The target is the TipAS antibiotic-recognition domain-containing protein from Eubacteriales, and the sequence used here may be just one domain of it. The binding site is mostly helical, mixing aromatic and aliphatic side chains with charged ones. All structures and binding effects described here are computed, and none has been measured experimentally.

Target sequence: MSDTEKFEAFKHKIVWENEARYGAEVRAKYGDGQADAANAAVLAMTEADYERFEALKDEVQRALEDAVRAGDDPKGPPGERIVRLHKTWLGMTWRDYTAQAHRALAAGYTADERFTAYYDRKLAGCAQFLCDAVQYWAR

The starting design is a 72-residue minibinder with two helices at the interface: MDDDDDDDDLQKLLDDFRSLFGAALDYVEKLREESEDDEDEEIAKELFFIFIIFLKSSANYKLRNLLRKRRK

Predicted complex (target, then binder):
Amino acid sequence: MSDTEKFEAFKHKIVWENEARYGAEVRAKYGDGQADAANAAVLAMTEADYERFEALKDEVQRALEDAVRAGDDPKGPPGERIVRLHKTWLGMTWRDYTAQAHRALAAGYTADERFTAYYDRKLAGCAQFLCDAVQYWAR
Amino acid sequence: MDDDDDDDDLQKLLDDFRSLFGAALDYVEKLREESEDDEDEEIAKELFFIFIIFLKSSANYKLRNLLRKRRK
């Protein structure tokens, strides 16, 4: 089995395990059409797409850590840059972007401690900085 | 030799994914409960799928990298 075939097999594993555990609830609450579209978007990503996705994710995290360490203002230029990076990262798969939805997404990062812990895993304050920056800069 | 330590890494990946998936579900359900009109409801639905796409993509990338390490 080629490396491409192995990658395709691994890509399906997470999608179908999630579908088996949560699929019925998700489809009942949010609809079959959107659930199928989300799975299709994940399955369509190439290995290069996944590498770019992770690189952007890491760049956002690194920029957040740098800004928090420096005591930067989320309404200043570092926050503006972070929000542009974050939007670029989201735009890899987000078809119908709106600033309102972006602000709601980022509000979730401080609304649930599991998301807060994710962004704060290396340095406390990153989730709050990202949320504040998105609230100000997402237009 | 540490025969079974590699399974702990895979289990941790799955546990982290499930935790963040649960967080996305809980947050979006909260937004839907607080929703007062169709616009708020559409935003909540869209957010759920944005969360899920990013969580699944990140988990797939990490799983691929974890399994490549095991071959070495």

Each variant makes replacements in the best binder so far, the incumbent, and is compared with it.

## Variant 1: position 30

With K to R at position 30, predicted binding is essentially unchanged. This helix 1 lysine has no steady target contact, and arginine only grazes target A111. Exchanging positive side chains at the edge seems to matter little, and the starting design stays.

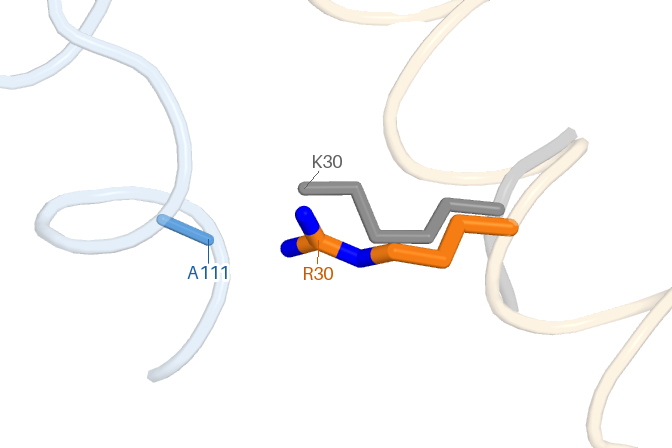
K to R at position 30 near target A111, with the old side chain gray, the new one orange and target residues blue. In every panel, a dashed line is a polar contact in that particular model; some don't hold up in repeat predictions, and the text doesn't count them.

## Variant 2: positions 21 and 51

Combining F to V at position 21 with F to V at position 51 ranks lower. In the incumbent, binder F21 rests on target Y22, and binder F51 on target L105 and F115. The variant has no reliable pose, but valine is plausibly too short for one or both contacts.

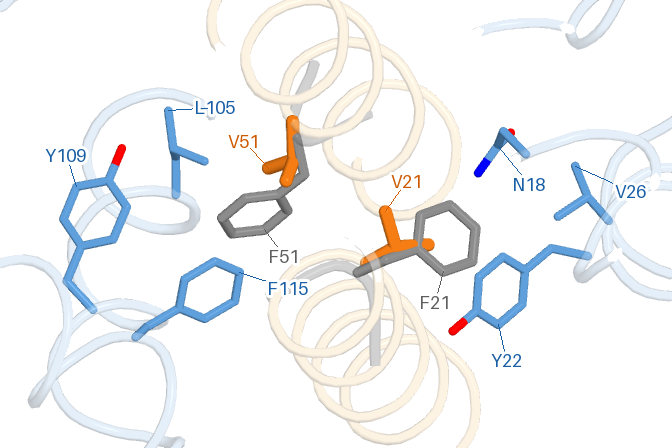
F to V at positions 21 and 51, with target Y22, L105 and F115.

## Variant 3: positions 17 and 27

F to L at position 17 plus Y to E at position 27 is predicted to bind far more weakly. Binder F17 lies against target N18. Binder Y27 covers target A107, G108 and A111 and hydrogen-bonds to the backbone of A104 and G108. Glutamate probably suits that flat patch poorly, though the paired change and uncertain pose leave the cause open.

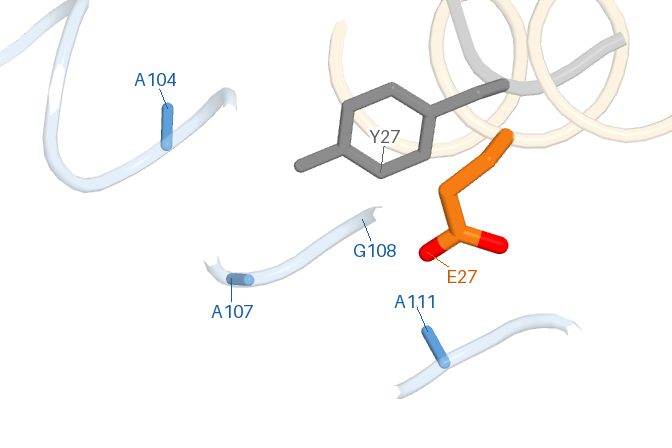
Y to E at position 27, with target A104, A107, G108 and A111.

## Variant 4: position 57

S to A at position 57 ranks about level, so the incumbent stays. The helix 2 serine sits against target Y50 and F53, while alanine meets target M45 and F53. The hydroxyl appears dispensable.

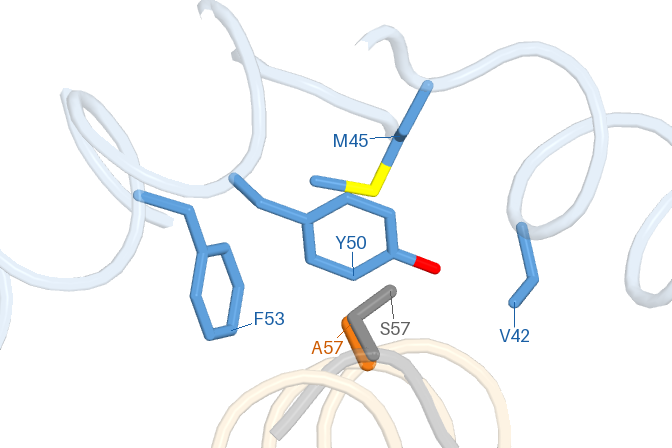
S to A at position 57, with target M45, Y50 and F53.

## Variant 5: positions 20 and 46

Predicted binding is weaker with L to V at position 20 and E to D at position 46. Binder L20 reaches target F115 and Y118, and binder E46 hydrogen-bonds to target W94. Both replacements shorten the side chain and could leave these partners out of reach, but no dependable pose confirms this.

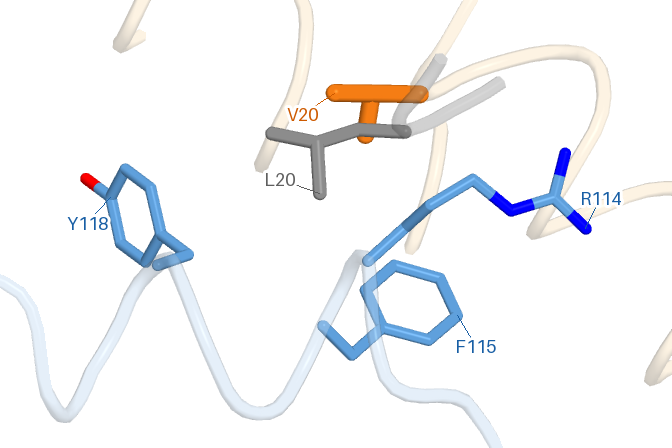
L to V at position 20, with target R114, F115 and Y118.

## Variant 6: positions 14 and 27

L to G at position 14 together with Y to G at position 27 ranks far lower, and its pose is unresolved. Binder L14 only brushes target I14 and E17, so losing the extensive contacts of binder Y27 is the likelier cause, consistent with variant 3. Two glycines could also destabilize helix 1.

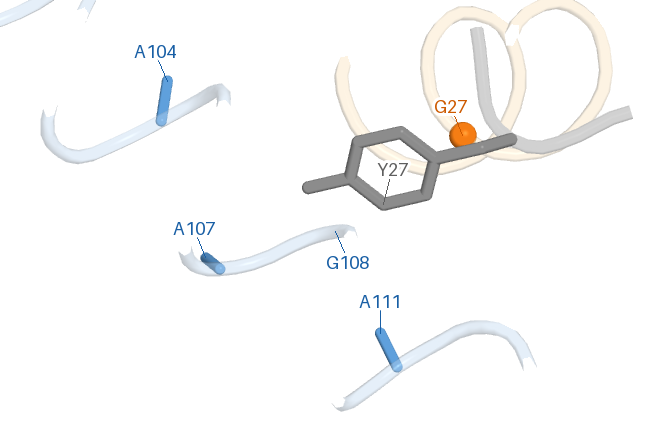
Y to G at position 27, with target A104, A107, G108 and A111.

## Variant 7: positions 29 and 57

E to D at position 29 with S to G at position 57 makes little predicted difference and is not kept. Aspartate retains the salt bridge to target K29, but loses the hydrogen bond to target Y30 and approaches the like charge of target E25. Glycine hardly reaches target Y50 and F53, again suggesting that serine contributes little.

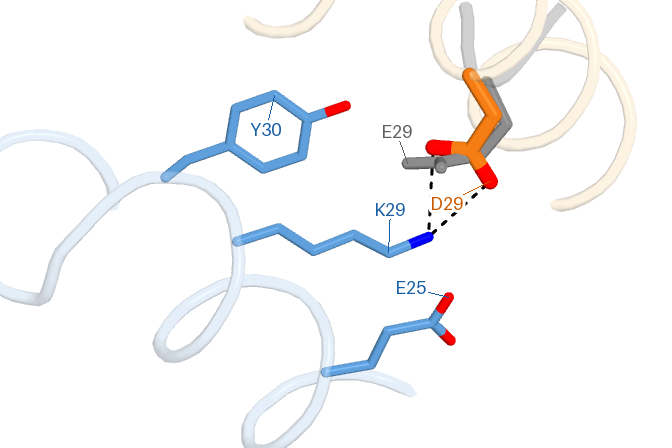
E to D at position 29, with target E25, K29 and Y30.

## Variant 8: position 60

N to I at position 60 is predicted to bind more tightly and becomes the incumbent. The helix 2 asparagine contacts target K11, I14 and Y50, hydrogen-bonding to the last. Isoleucine gives up that bond, keeps all three neighbors and adds target F7. In these largely nonpolar surroundings, hydrophobic packing is apparently worth more than the hydrogen bond.

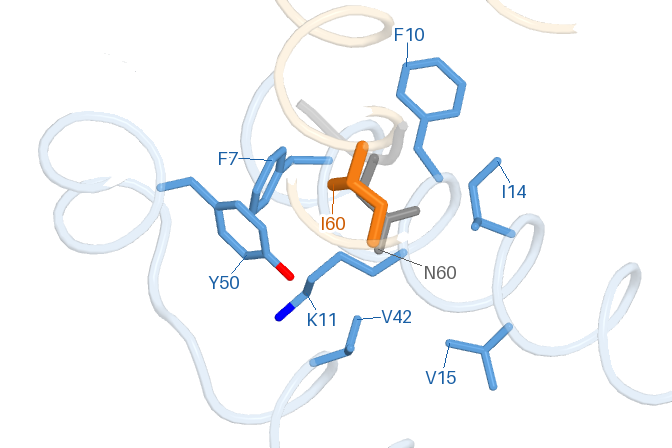
N to I at position 60, with target F7, K11, I14 and Y50.

## Variant 9: positions 21 and 51

The ranking barely moves with F to M at position 21 and F to M at position 51, so the incumbent stands. Binder M21 still meets target Y22, and binder M51 keeps target L105 and F115 while losing Y109. Set beside the valine pair, this suggests that hydrophobic reach matters more than an aromatic ring.

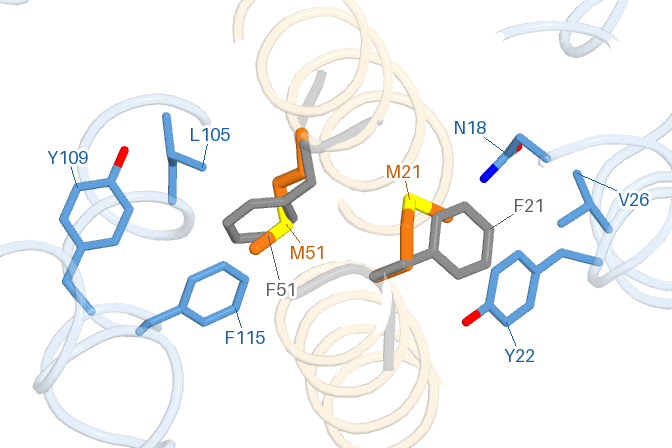
F to M at positions 21 and 51, with target Y22, L105, Y109 and F115.

## Variant 10: positions 51 and 63

For F to K at position 51 and L to I at position 63, predicted binding is much weaker. Binder F51 nestles among target L105, Y109 and F115, while binder L63 touches target F10. Lysine has methionine's reach but would bury a charge, which is the likely problem. However, the pose is unreliable and isoleucine may contribute.

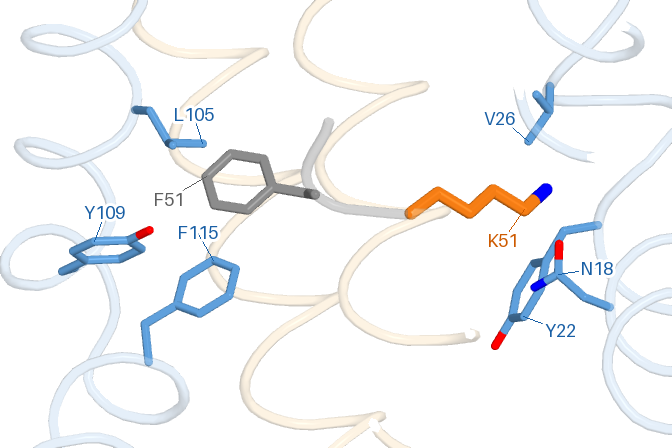
F to K at position 51, laid onto the earlier design's pose, with target L105, Y109 and F115.

## Variant 11: positions 53 and 64

I to A at position 53 and R to W at position 64 rank higher together, and both are carried forward. Alanine keeps target T93 but gives up A38 and V42. Binder R64 contacts target F7 and forms a salt bridge with E47, whereas tryptophan spreads over target K6, F7 and F10 and hydrogen-bonds to E47. A broad ring with a hydrogen-bond donor seems well matched to this patch, although neither replacement is tested alone.

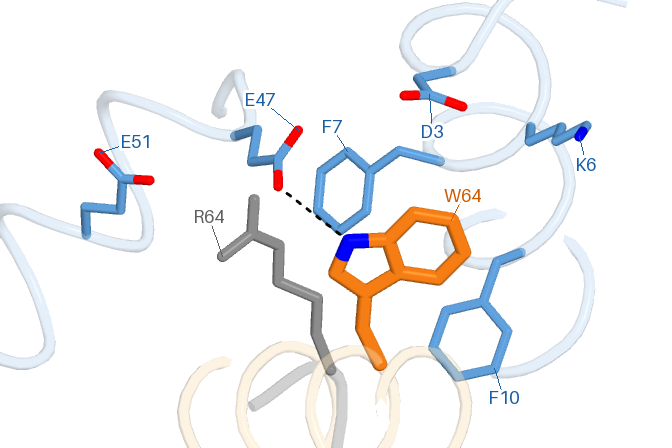
R to W at position 64, with target K6, F7, F10 and E47.

## Variant 12: positions 52 and 54

With I to L at position 52 and F to T at position 54, predicted binding is stronger, giving a new incumbent. Neither side chain at 52 makes steady target contact, and threonine at 54 meets target F53 and W89 just as phenylalanine does. The contacts do not explain the gain.

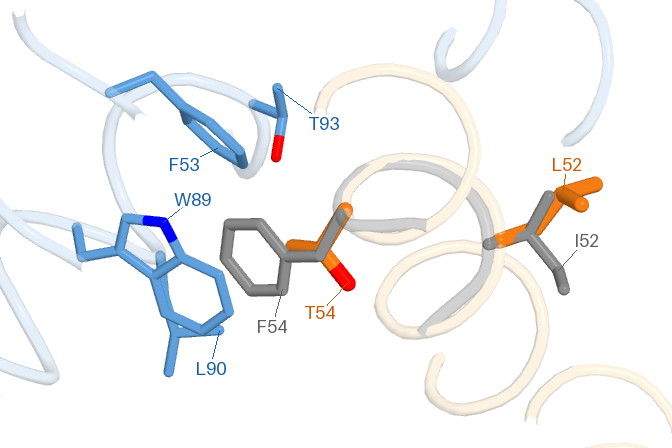
I to L at position 52 and F to T at position 54, with target F53 and W89.

## Variant 13: positions 22 and 23

G to D at position 22 alongside A to E at position 23 ranks much lower. Binder G22 skims target R114, and binder A23 fits against target D112, R114 and F115. No trustworthy pose emerges, but larger acidic side chains could crowd this close approach and repel target D112.

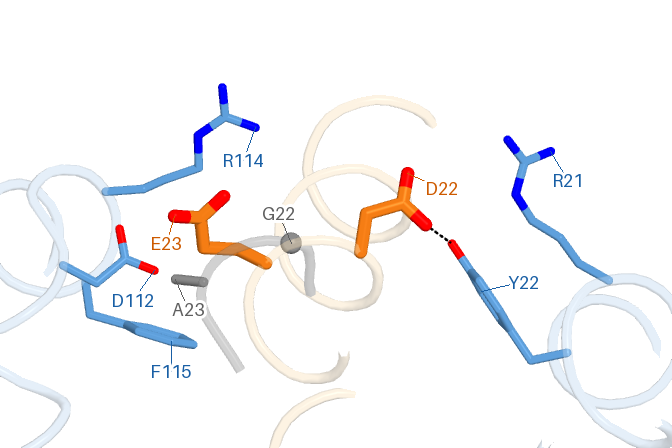
G to D at position 22 and A to E at position 23, with target D112, R114 and F115.

## Variant 14: position 56

K to E at position 56 ranks higher and takes over as incumbent. Lysine hydrogen-bonds to target N18 and N39, while glutamate keeps only the bond and packing with N18. Positive charge may be unwelcome in this part of helix 2, but the contacts offer no clear reason.

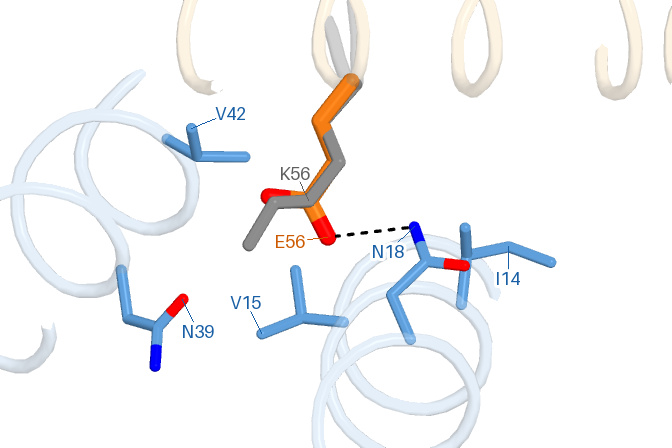
K to E at position 56, with target N18 and N39.

## Variant 15: positions 56 and 62

E to L at position 56 plus K to H at position 62 is predicted to bind more tightly, and both are kept. Leucine trades the hydrogen bond to target N18 for packing against both N18 and V42. Binder K62 forms a salt bridge with target E54 but lies near target K57. Histidine hydrogen-bonds to and rests on E54 without that like-charge pairing. Better packing, less repulsion or both could be responsible.

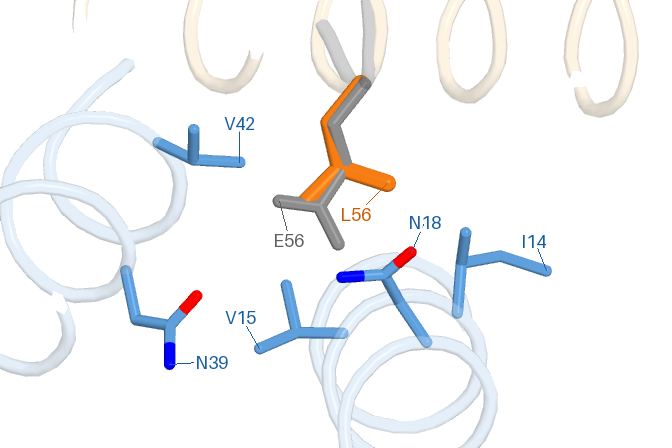
E to L at position 56, with target N18 and V42.

## Variant 16: positions 19 and 49

S to Y at position 19 with F to Q at position 49 leaves predicted binding about the same and is not adopted. Tyrosine leans on target R114, which serine scarcely reaches. Glutamine loses phenylalanine's contacts with target V26, Y30 and A35, but keeps Q34 and A38, adds A37 and W94, and hydrogen-bonds to the T93 backbone. Gains and losses may cancel.

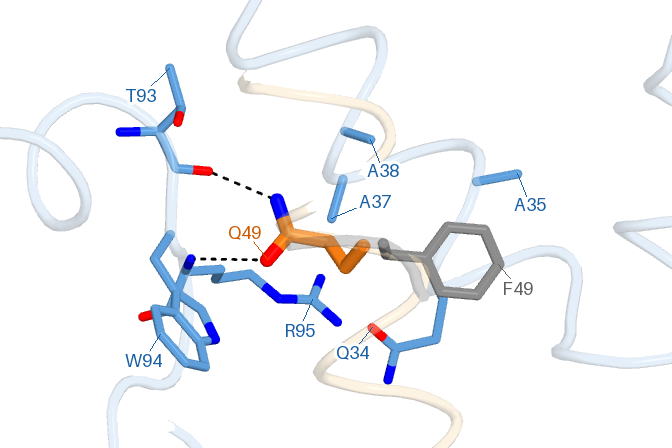
F to Q at position 49, with target Q34, A37, A38, T93 and W94.

## The final design

The best design overall is variant 15, which ranks far higher than the start and has a confidently predicted interface. It carries L52, A53, T54, L56, I60, H62 and W64, all in binder helix 2.

Final sequence: MDDDDDDDDLQKLLDDFRSLFGAALDYVEKLREESEDDEDEEIAKELFFIFLATLLSSAIYHLWNLLRKRRK

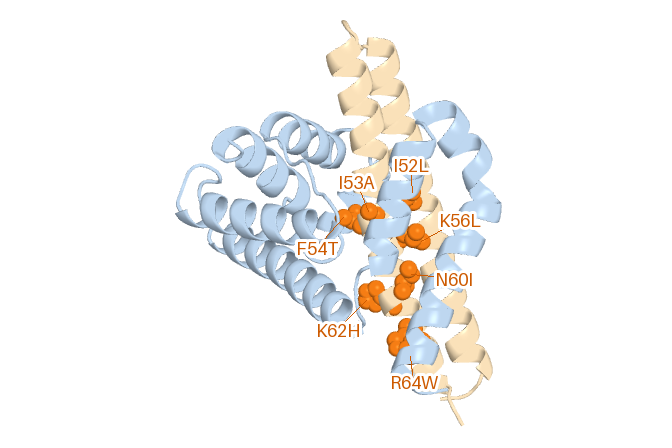
The final complex, with the target pale blue, the binder pale orange and side chains that differ from the start as orange spheres.

## What this target wants

The predictions favor hydrophobic coverage around target F7, F10 and I14, supplied by binder I60 and W64. They also favor keeping binder Y27 over target A104 and G108, and long nonpolar side chains at binder positions 20, 21 and 51, facing target Y118, Y22, L105 and F115. Methionine serves at 21 and 51. Binder E46 is worth retaining for its hydrogen bond to target W94.

The best-ranked combination has modest side chains at binder positions 53 and 54, leucine at 56 and histidine at 62, while positions 29, 30 and 57 tolerate the changes tried. The predictions argue against lysine at 51 or 56, acids at 22 and 23, and shortening the side chains at 20, 21, 27, 46 and 51. Most of this evidence comes from paired replacements, so only the preferences for isoleucine at 60 and against lysine at 56 rest on single changes.